# A nanobody against an Azospirillum response regulator

The surface covered by this nanobody combined two helix ends and several neighbouring loops of a response regulator from Azospirillum. It offered both nonpolar side chains to pack against and exposed backbone for hydrogen bonding.

Target sequence: MQIMIVEDDAVAALSFETILRFHGHEIIGPFSCPSDVFKALQGGIPDLVLMNIDLKGNASGLDCARVLFKRYGIPVVFISGDADKAQLGRDVALGYMPKPMSENTMLSGMHAIEELMQGRTPKHIPAGLEVFQHP

Starting nanobody: QVQLVETGGGLVQPGGSLRLSCTASGFTSSSNNMTWYRQAPGKQRELVAVILKSGAWSNYTDSVRGRFTISRDNTKNMVYLQMNSLKPEDTAVYYCNVLGSDSWGQGTQVTVSS

Predicted structure:
Amino acid sequence: MQIMIVEDDAVAALSFETILRFHGHEIIGPFSCPSDVFKALQGGIPDLVLMNIDLKGNASGLDCARVLFKRYGIPVVFISGDADKAQLGRDVALGYMPKPMSENTMLSGMHAIEELMQGRTPKHIPAGLEVFQHP
Amino acid sequence: QVQLVETGGGLVQPGGSLRLSCTASGFTSSSNNMTWYRQAPGKQRELVAVILKSGAWSNYTDSVRGRFTISRDNTKNMVYLQMNSLKPEDTAVYYCNVLGSDSWGQGTQVTVSS
Repeated sequence: MQIMIVEDDAVAALSFETILRFHGHEIIGPFSCPSDVFKALQGGIPDLVLMNIDLKGNASGLDCARVLFKRYGIPVVFISGDADKAQLGRDVALGYMPKPMSENTMLSGMHAIEELMQGRTPKHIPAGLEVFQHP
Repeated sequence: QVQLVETGGGLVQPGGSLRLSCTASGFTSSSNNMTWYRQAPGKQRELVAVILKSGAWSNYTDSVRGRFTISRDNTKNMVYLQMNSLKPEDTAVYYCNVLGSDSWGQGTQVTVSS
């Protein structure tokens, strides 16, 4: 998949990028702020955005995700240490993964998301991943 | 060249229903995440609904949630928008698209008027 990463913690961003590239994903970013996200969209639309809700400064991962969904329909998965904030974006997001997360949790979560994105039903939704359903 | 064809629009009274259909020529819609957008006169095109190619996840803009249902039949290479409890503010040209594409079909006109 072509995955955009929005994460302002440089260590976490590098870790996510390295792990996902090793498993065959194409990475756009990482970006630390929403303005760079919207500039990058002029060059193409990703399959998925991994969005840290708690961006530095006045930036809001929730507001960015709302624009990404409402304007472009792009699936967003939140990454946050604050589950209550992730639930505030339930109306626009595909799902949520908690911080901190192990490499194994990230890989199993991304595998389940990839199964969904590729037209397959995941056999398991791993602990730590929540998929937001909109019946 | 890829073309998207929307059908099923028409004139309907408030409270009525319509079912829009989306077909693709030049590719298989069943291999893609699909969207519906709409554009009212003098307004920007807005997202209405999205469905993953698996059909396992869909989502809606707030103004249509609970009234509209996006669905797909991958054996027929079709995507649908069931529109119930239609309101005058739903009047627009409706477009289907591949998620993230900037190539648009002609759309289908939906008019909700008494």

Residues are numbered sequentially along each chain, not by an antibody scheme, and all mutations were in the binder. Every structure and every effect on binding described here was computed rather than measured. Each variant was built on, and compared with, the current lead, initially the starting nanobody.

## The target's F69–G73 and L116–G119 stretches

V50E+L99I underperformed in silico. Binder V50, in CDR2, had rested against target F69, and L99, in CDR3, against target G73, but the variant could not be placed reliably. A charge beside an aromatic ring may have been costly, although the two mutations were not separated.

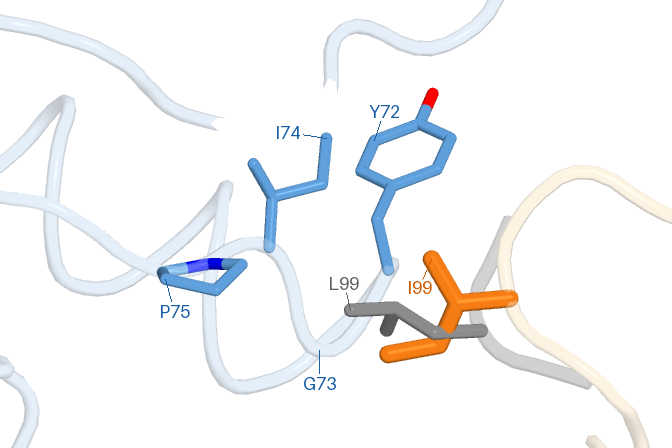
L99I overlaid on the earlier pose near target Y72–P75, with the old side chain gray, the new one orange and target residues blue. Only one of the repeated predictions is pictured each time, with dashes for its possible hydrogen bonds; the discussion ignores those that don't recur across predictions.

Predicted affinity decreased with S54V. This CDR2 serine had hydrogen-bonded to the backbone of target L116 and lain against G119. The variant's pose was uncertain, but valine has no hydroxyl and is bulkier, so it plausibly suited this close approach to the backbone less well.

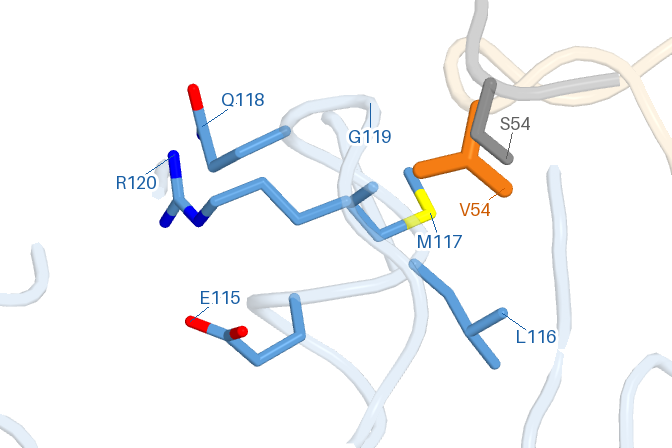
S54V overlaid on the earlier pose beside target E115–R120.

K53R came out behind in the prediction. The CDR2 lysine had touched target M117 and Q118 and hydrogen-bonded to the M117 backbone. Arginine preserved the charge, yet no dependable pose emerged, suggesting that side-chain shape also mattered.

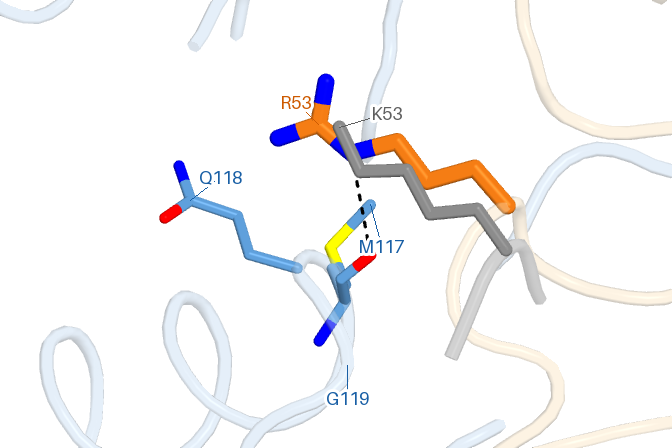
K53R beside target M117, Q118 and G119.

## CDR1 and the surface around target P75

N32T+N33L+S101T was expected to be a weaker binder. Binder N32 and S101 had made no persistent contact, and N33 had only grazed target M117. With the variant's placement unresolved, the contacts did not explain the decline. The starting design remained the current lead.

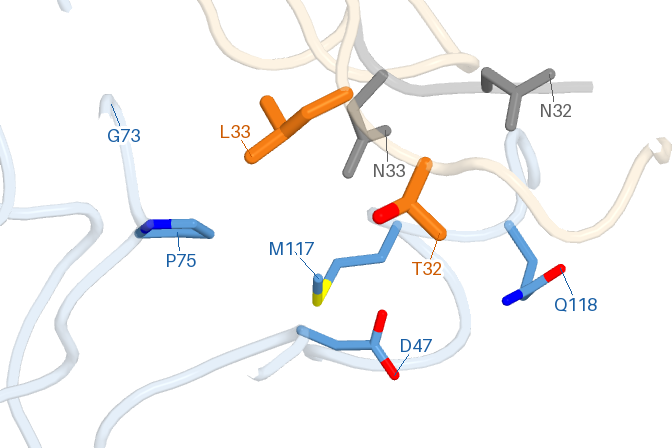
N32T and N33L near target D47, P75 and M117.

With N32S+N33Y+M34R, predicted affinity increased greatly. Previously almost detached, CDR1 now engaged the target. S32 hydrogen-bonded to target D47 and packed against it and M117. Y33 lay against target D47, P75 and M117 and hydrogen-bonded to the P46 backbone. Tyrosine's broad ring and polar tip seemed well suited to this mixed surface. R34, like the methionine before it, made no lasting contact.

Elsewhere, binder S54 drew closer to target L116 and R120, while Y37 lost its bond to the target's R71 backbone and L99 left G73. No mutation could be credited alone, and all three were carried into the current lead.

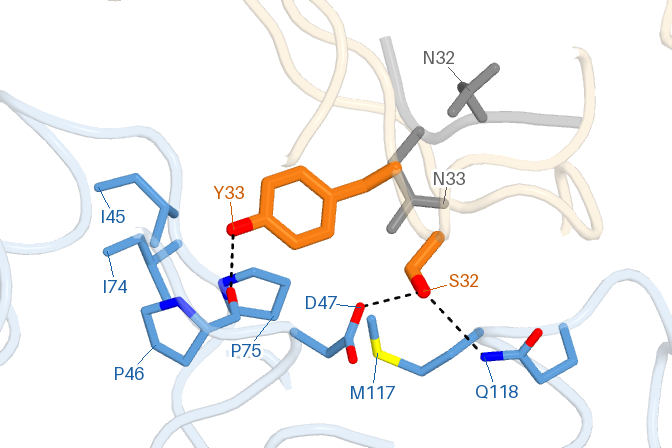
N33Y and N32S with target P46, D47, P75 and M117.

Y33V+W57N fell far behind in the prediction. Valine lacked the ring and hydroxyl that Y33 had presented to target P46, D47 and P75. In CDR2, W57 had covered target L94 and H134 and hydrogen-bonded to the F132 backbone. No reliable pose was found, and losing either aromatic residue could have been responsible.

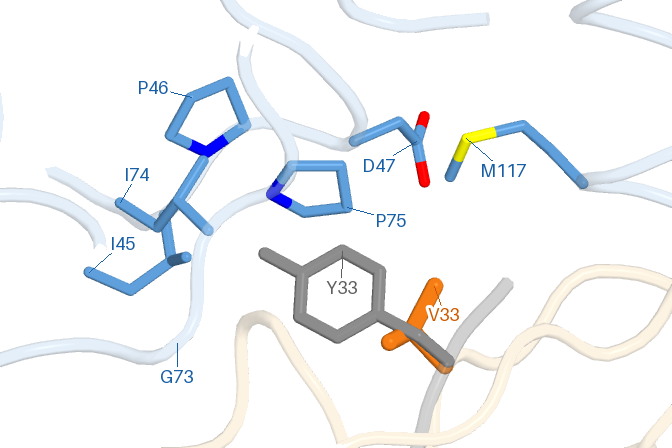
Y33V overlaid on the earlier pose near target P46, D47, P75 and M117.

## CDR3 and the target's I45–D47 loop

L99A outperformed the current lead in silico. Leucine had by now settled against target I45, P46 and D47, whereas alanine made no sustained contact. Binder L52 gained packing on target L94, and S54 lost it on R120. One reading was that leucine fitted poorly beside the charged D47, so removing it helped. L99A was kept.

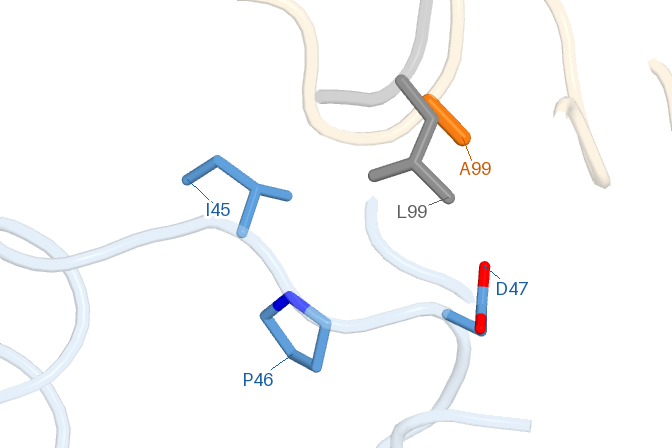
L99A beside target I45, P46 and D47.

S31D+A99H was expected to be a stronger binder. H99 restored packing on target I45, P46 and D47 and added a hydrogen bond to D47, as a ring with polar nitrogens can. D31, like serine, merely brushed target M117. Binder S30 also gained a bond to D47 and S54 regained R120, while Y33 lost contact with M117. Both mutations joined the current lead, their separate shares unknown.

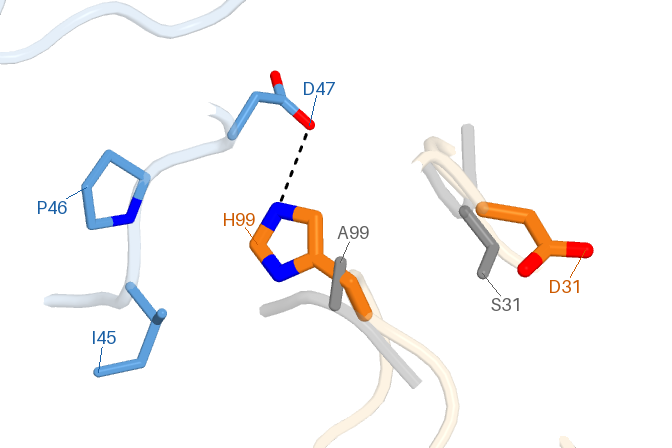
A99H and S31D with target I45, P46 and D47.

H99L lowered predicted affinity. Leucine touched the same stretch, target I45 to D47, but could not hydrogen-bond to the aspartate. This single mutation suggested that bulk here was useful when it came with a suitable polar group, consistent with alanine's earlier advantage over leucine. Histidine stayed.

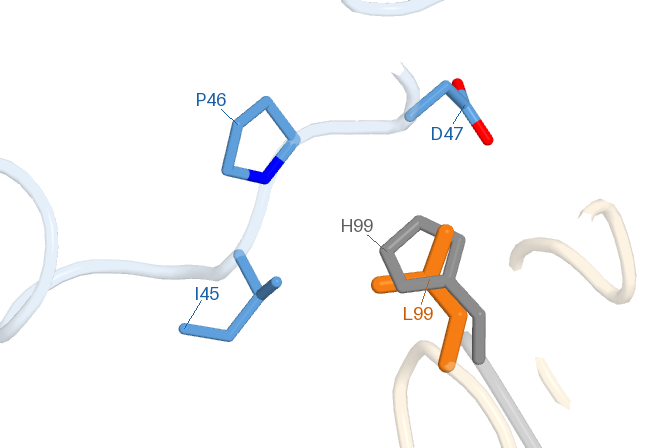
H99L against target I45, P46 and D47.

## CDR2 and the contacts flanking it

K53V+A56Y underperformed in silico. Binder K53 had packed on target Q118 and G119, and valine retained only G119. Where alanine had scarcely reached the target, Y56 spread over L116, T121, I125 and V131, and binder W57 picked up A93. However, binder L52 lost target L94 and L116, and S54 lost R120. The new packing may have come at the expense of the loop's existing fit.

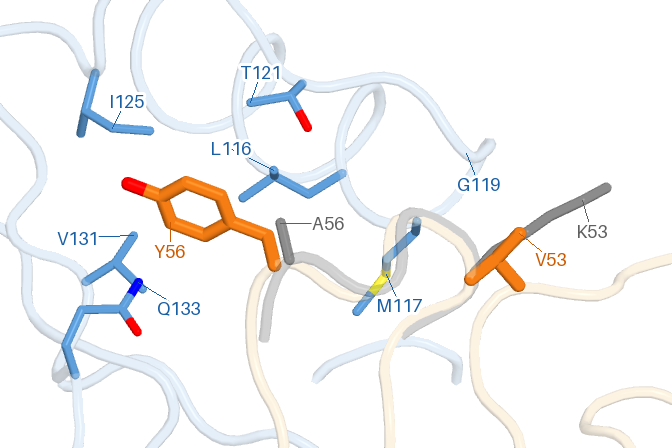
A56Y and K53V among target L116, G119, T121, I125 and V131.

Predicted affinity dropped sharply with S32P+V50N+L52P. Binder S32 had bonded to target D47, V50 had lightly touched F69 and G73, and L52 had nestled against L94, L116 and M117. The variant had no trustworthy pose. The prolines removed a hydroxyl and a sizeable hydrophobic side chain, and might also have distorted their loops.

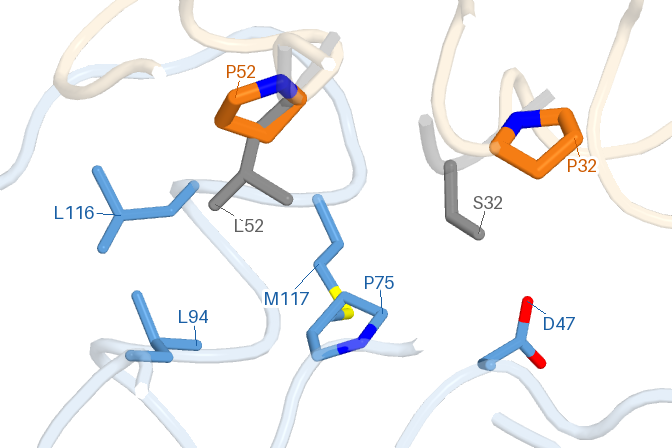
L52P and S32P overlaid on the earlier pose near target D47, L94, L116 and M117.

K53L+W57F was expected to be a much weaker binder. Its placement was uncertain. Phenylalanine remained aromatic but lacked the indole NH with which W57 could bond to the target's F132 backbone. Leucine removed the charge beside target Q118 and G119, so blame could not be assigned to either position.

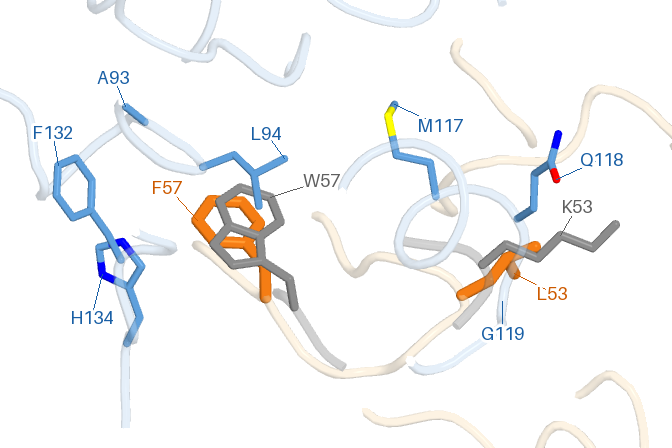
W57F and K53L near target L94, Q118, G119, F132 and H134.

Y33I+N59E+H99D came out far behind in the prediction. Y33 had bonded to the target's P46 backbone, and H99 to D47. In CDR2, N59 had bonded to target H134 and the D91 backbone while packing on F69 and H134. No pose was convincing, but isoleucine lacked a hydroxyl, and the new carboxylates may have been repelled by target D47 and D91.

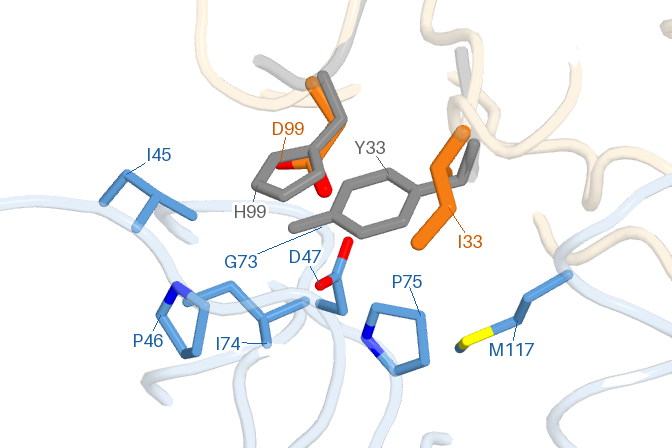
Y33I and H99D overlaid on the earlier pose near target I45, P46, D47 and P75.

N59D+H99S underperformed by a wide margin in silico. D59 still packed on target F69 and H134 but lost the hydrogen bonds to H134 and the D91 backbone. Aspartate has asparagine's shape without its amide donor, which probably mattered at a backbone carbonyl. S99 also lost hold of target I45–D47, and a new contact between binder W57 and target A93 did not compensate.

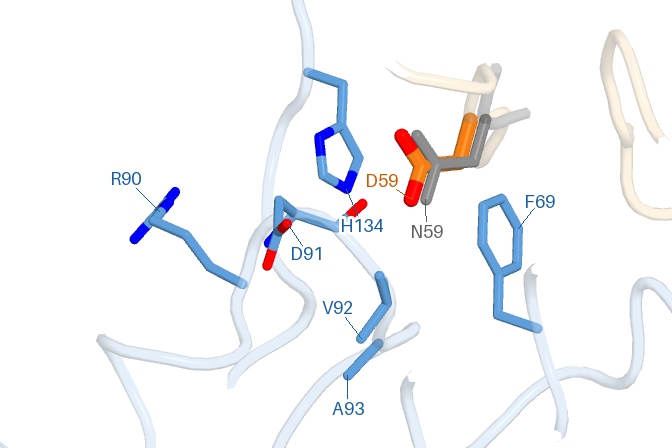
N59D among target F69, D91 and H134.

For K53R+S54M+W57T, predicted affinity decreased steeply. The variant could not be positioned with confidence. It repeated the unfavorable arginine, put a long side chain where S54 had bonded to the target's L116 backbone, and removed the tryptophan from target L94 and H134. Any of these could have contributed.

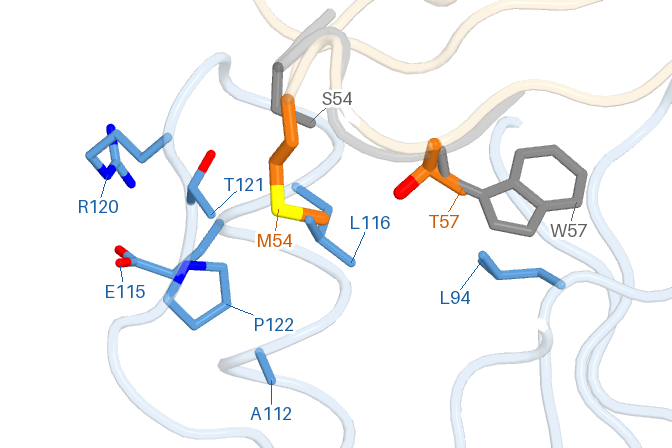
S54M and W57T overlaid on the earlier pose near target L94, L116, R120 and T121.

Y33F+L52P was expected to bind far more weakly. Phenylalanine kept the ring but lacked the hydroxyl available to the target's P46 backbone, while proline replaced the leucine against target L94, L116 and M117. With no reliable pose, and L52P present, the value of that hydroxyl remained unresolved.

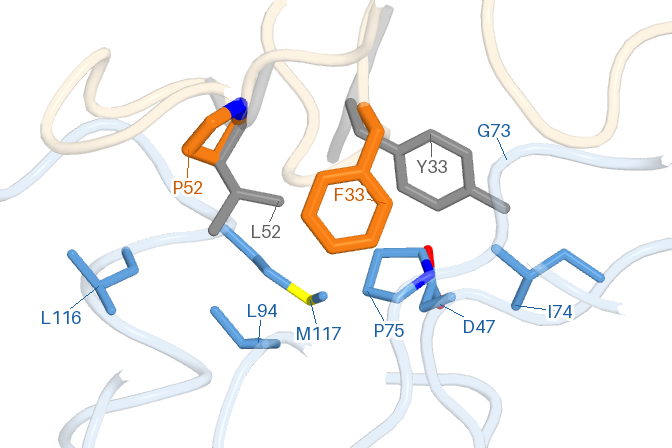
Y33F and L52P overlaid on the earlier pose near target D47, P75, L94, L116 and M117.

## The whole interface

The best design carried S31D+N32S+N33Y+M34R+L99H. Its interface was modelled with confidence, and it far outperformed the starting nanobody in silico.

Final nanobody: QVQLVETGGGLVQPGGSLRLSCTASGFTSSDSYRTWYRQAPGKQRELVAVILKSGAWSNYTDSVRGRFTISRDNTKNMVYLQMNSLKPEDTAVYYCNVHGSDSWGQGTQVTVSS

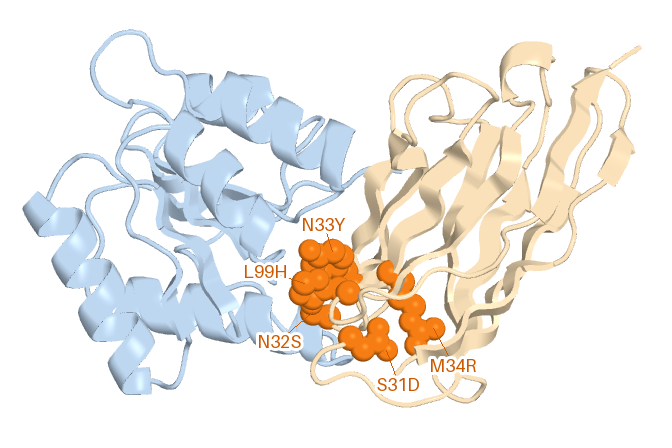
The final complex, with the target pale blue, the binder pale orange and side chains that differ from the start as orange spheres.

The predictions favored hydrogen-bond donors around target D47, supplied by binder S30, S32 and H99, alongside Y33, which covered target P75 and bonded to the P46 backbone. In CDR2 they favored hydrophobic L52 against target L94, L116 and M117, lysine at 53 beside Q118, and a small, polar S54 at the L116 backbone. The favored design also kept W57 and N59, which combined packing near target H134 with bonds to the F132 and D91 backbones. Framework residues Y37, L47 and R65 added contacts but were never varied.

The predictions disfavored leucine at binder position 99, arginine at 53 and valine at 54, each tested alone. Less directly, they argued against acidic residues facing target D47 or D91, prolines at binder positions 32 and 52, and replacing Y33 or W57. Overall, they favored side chains that both fitted the surface and satisfied its polar groups over those that only added contact.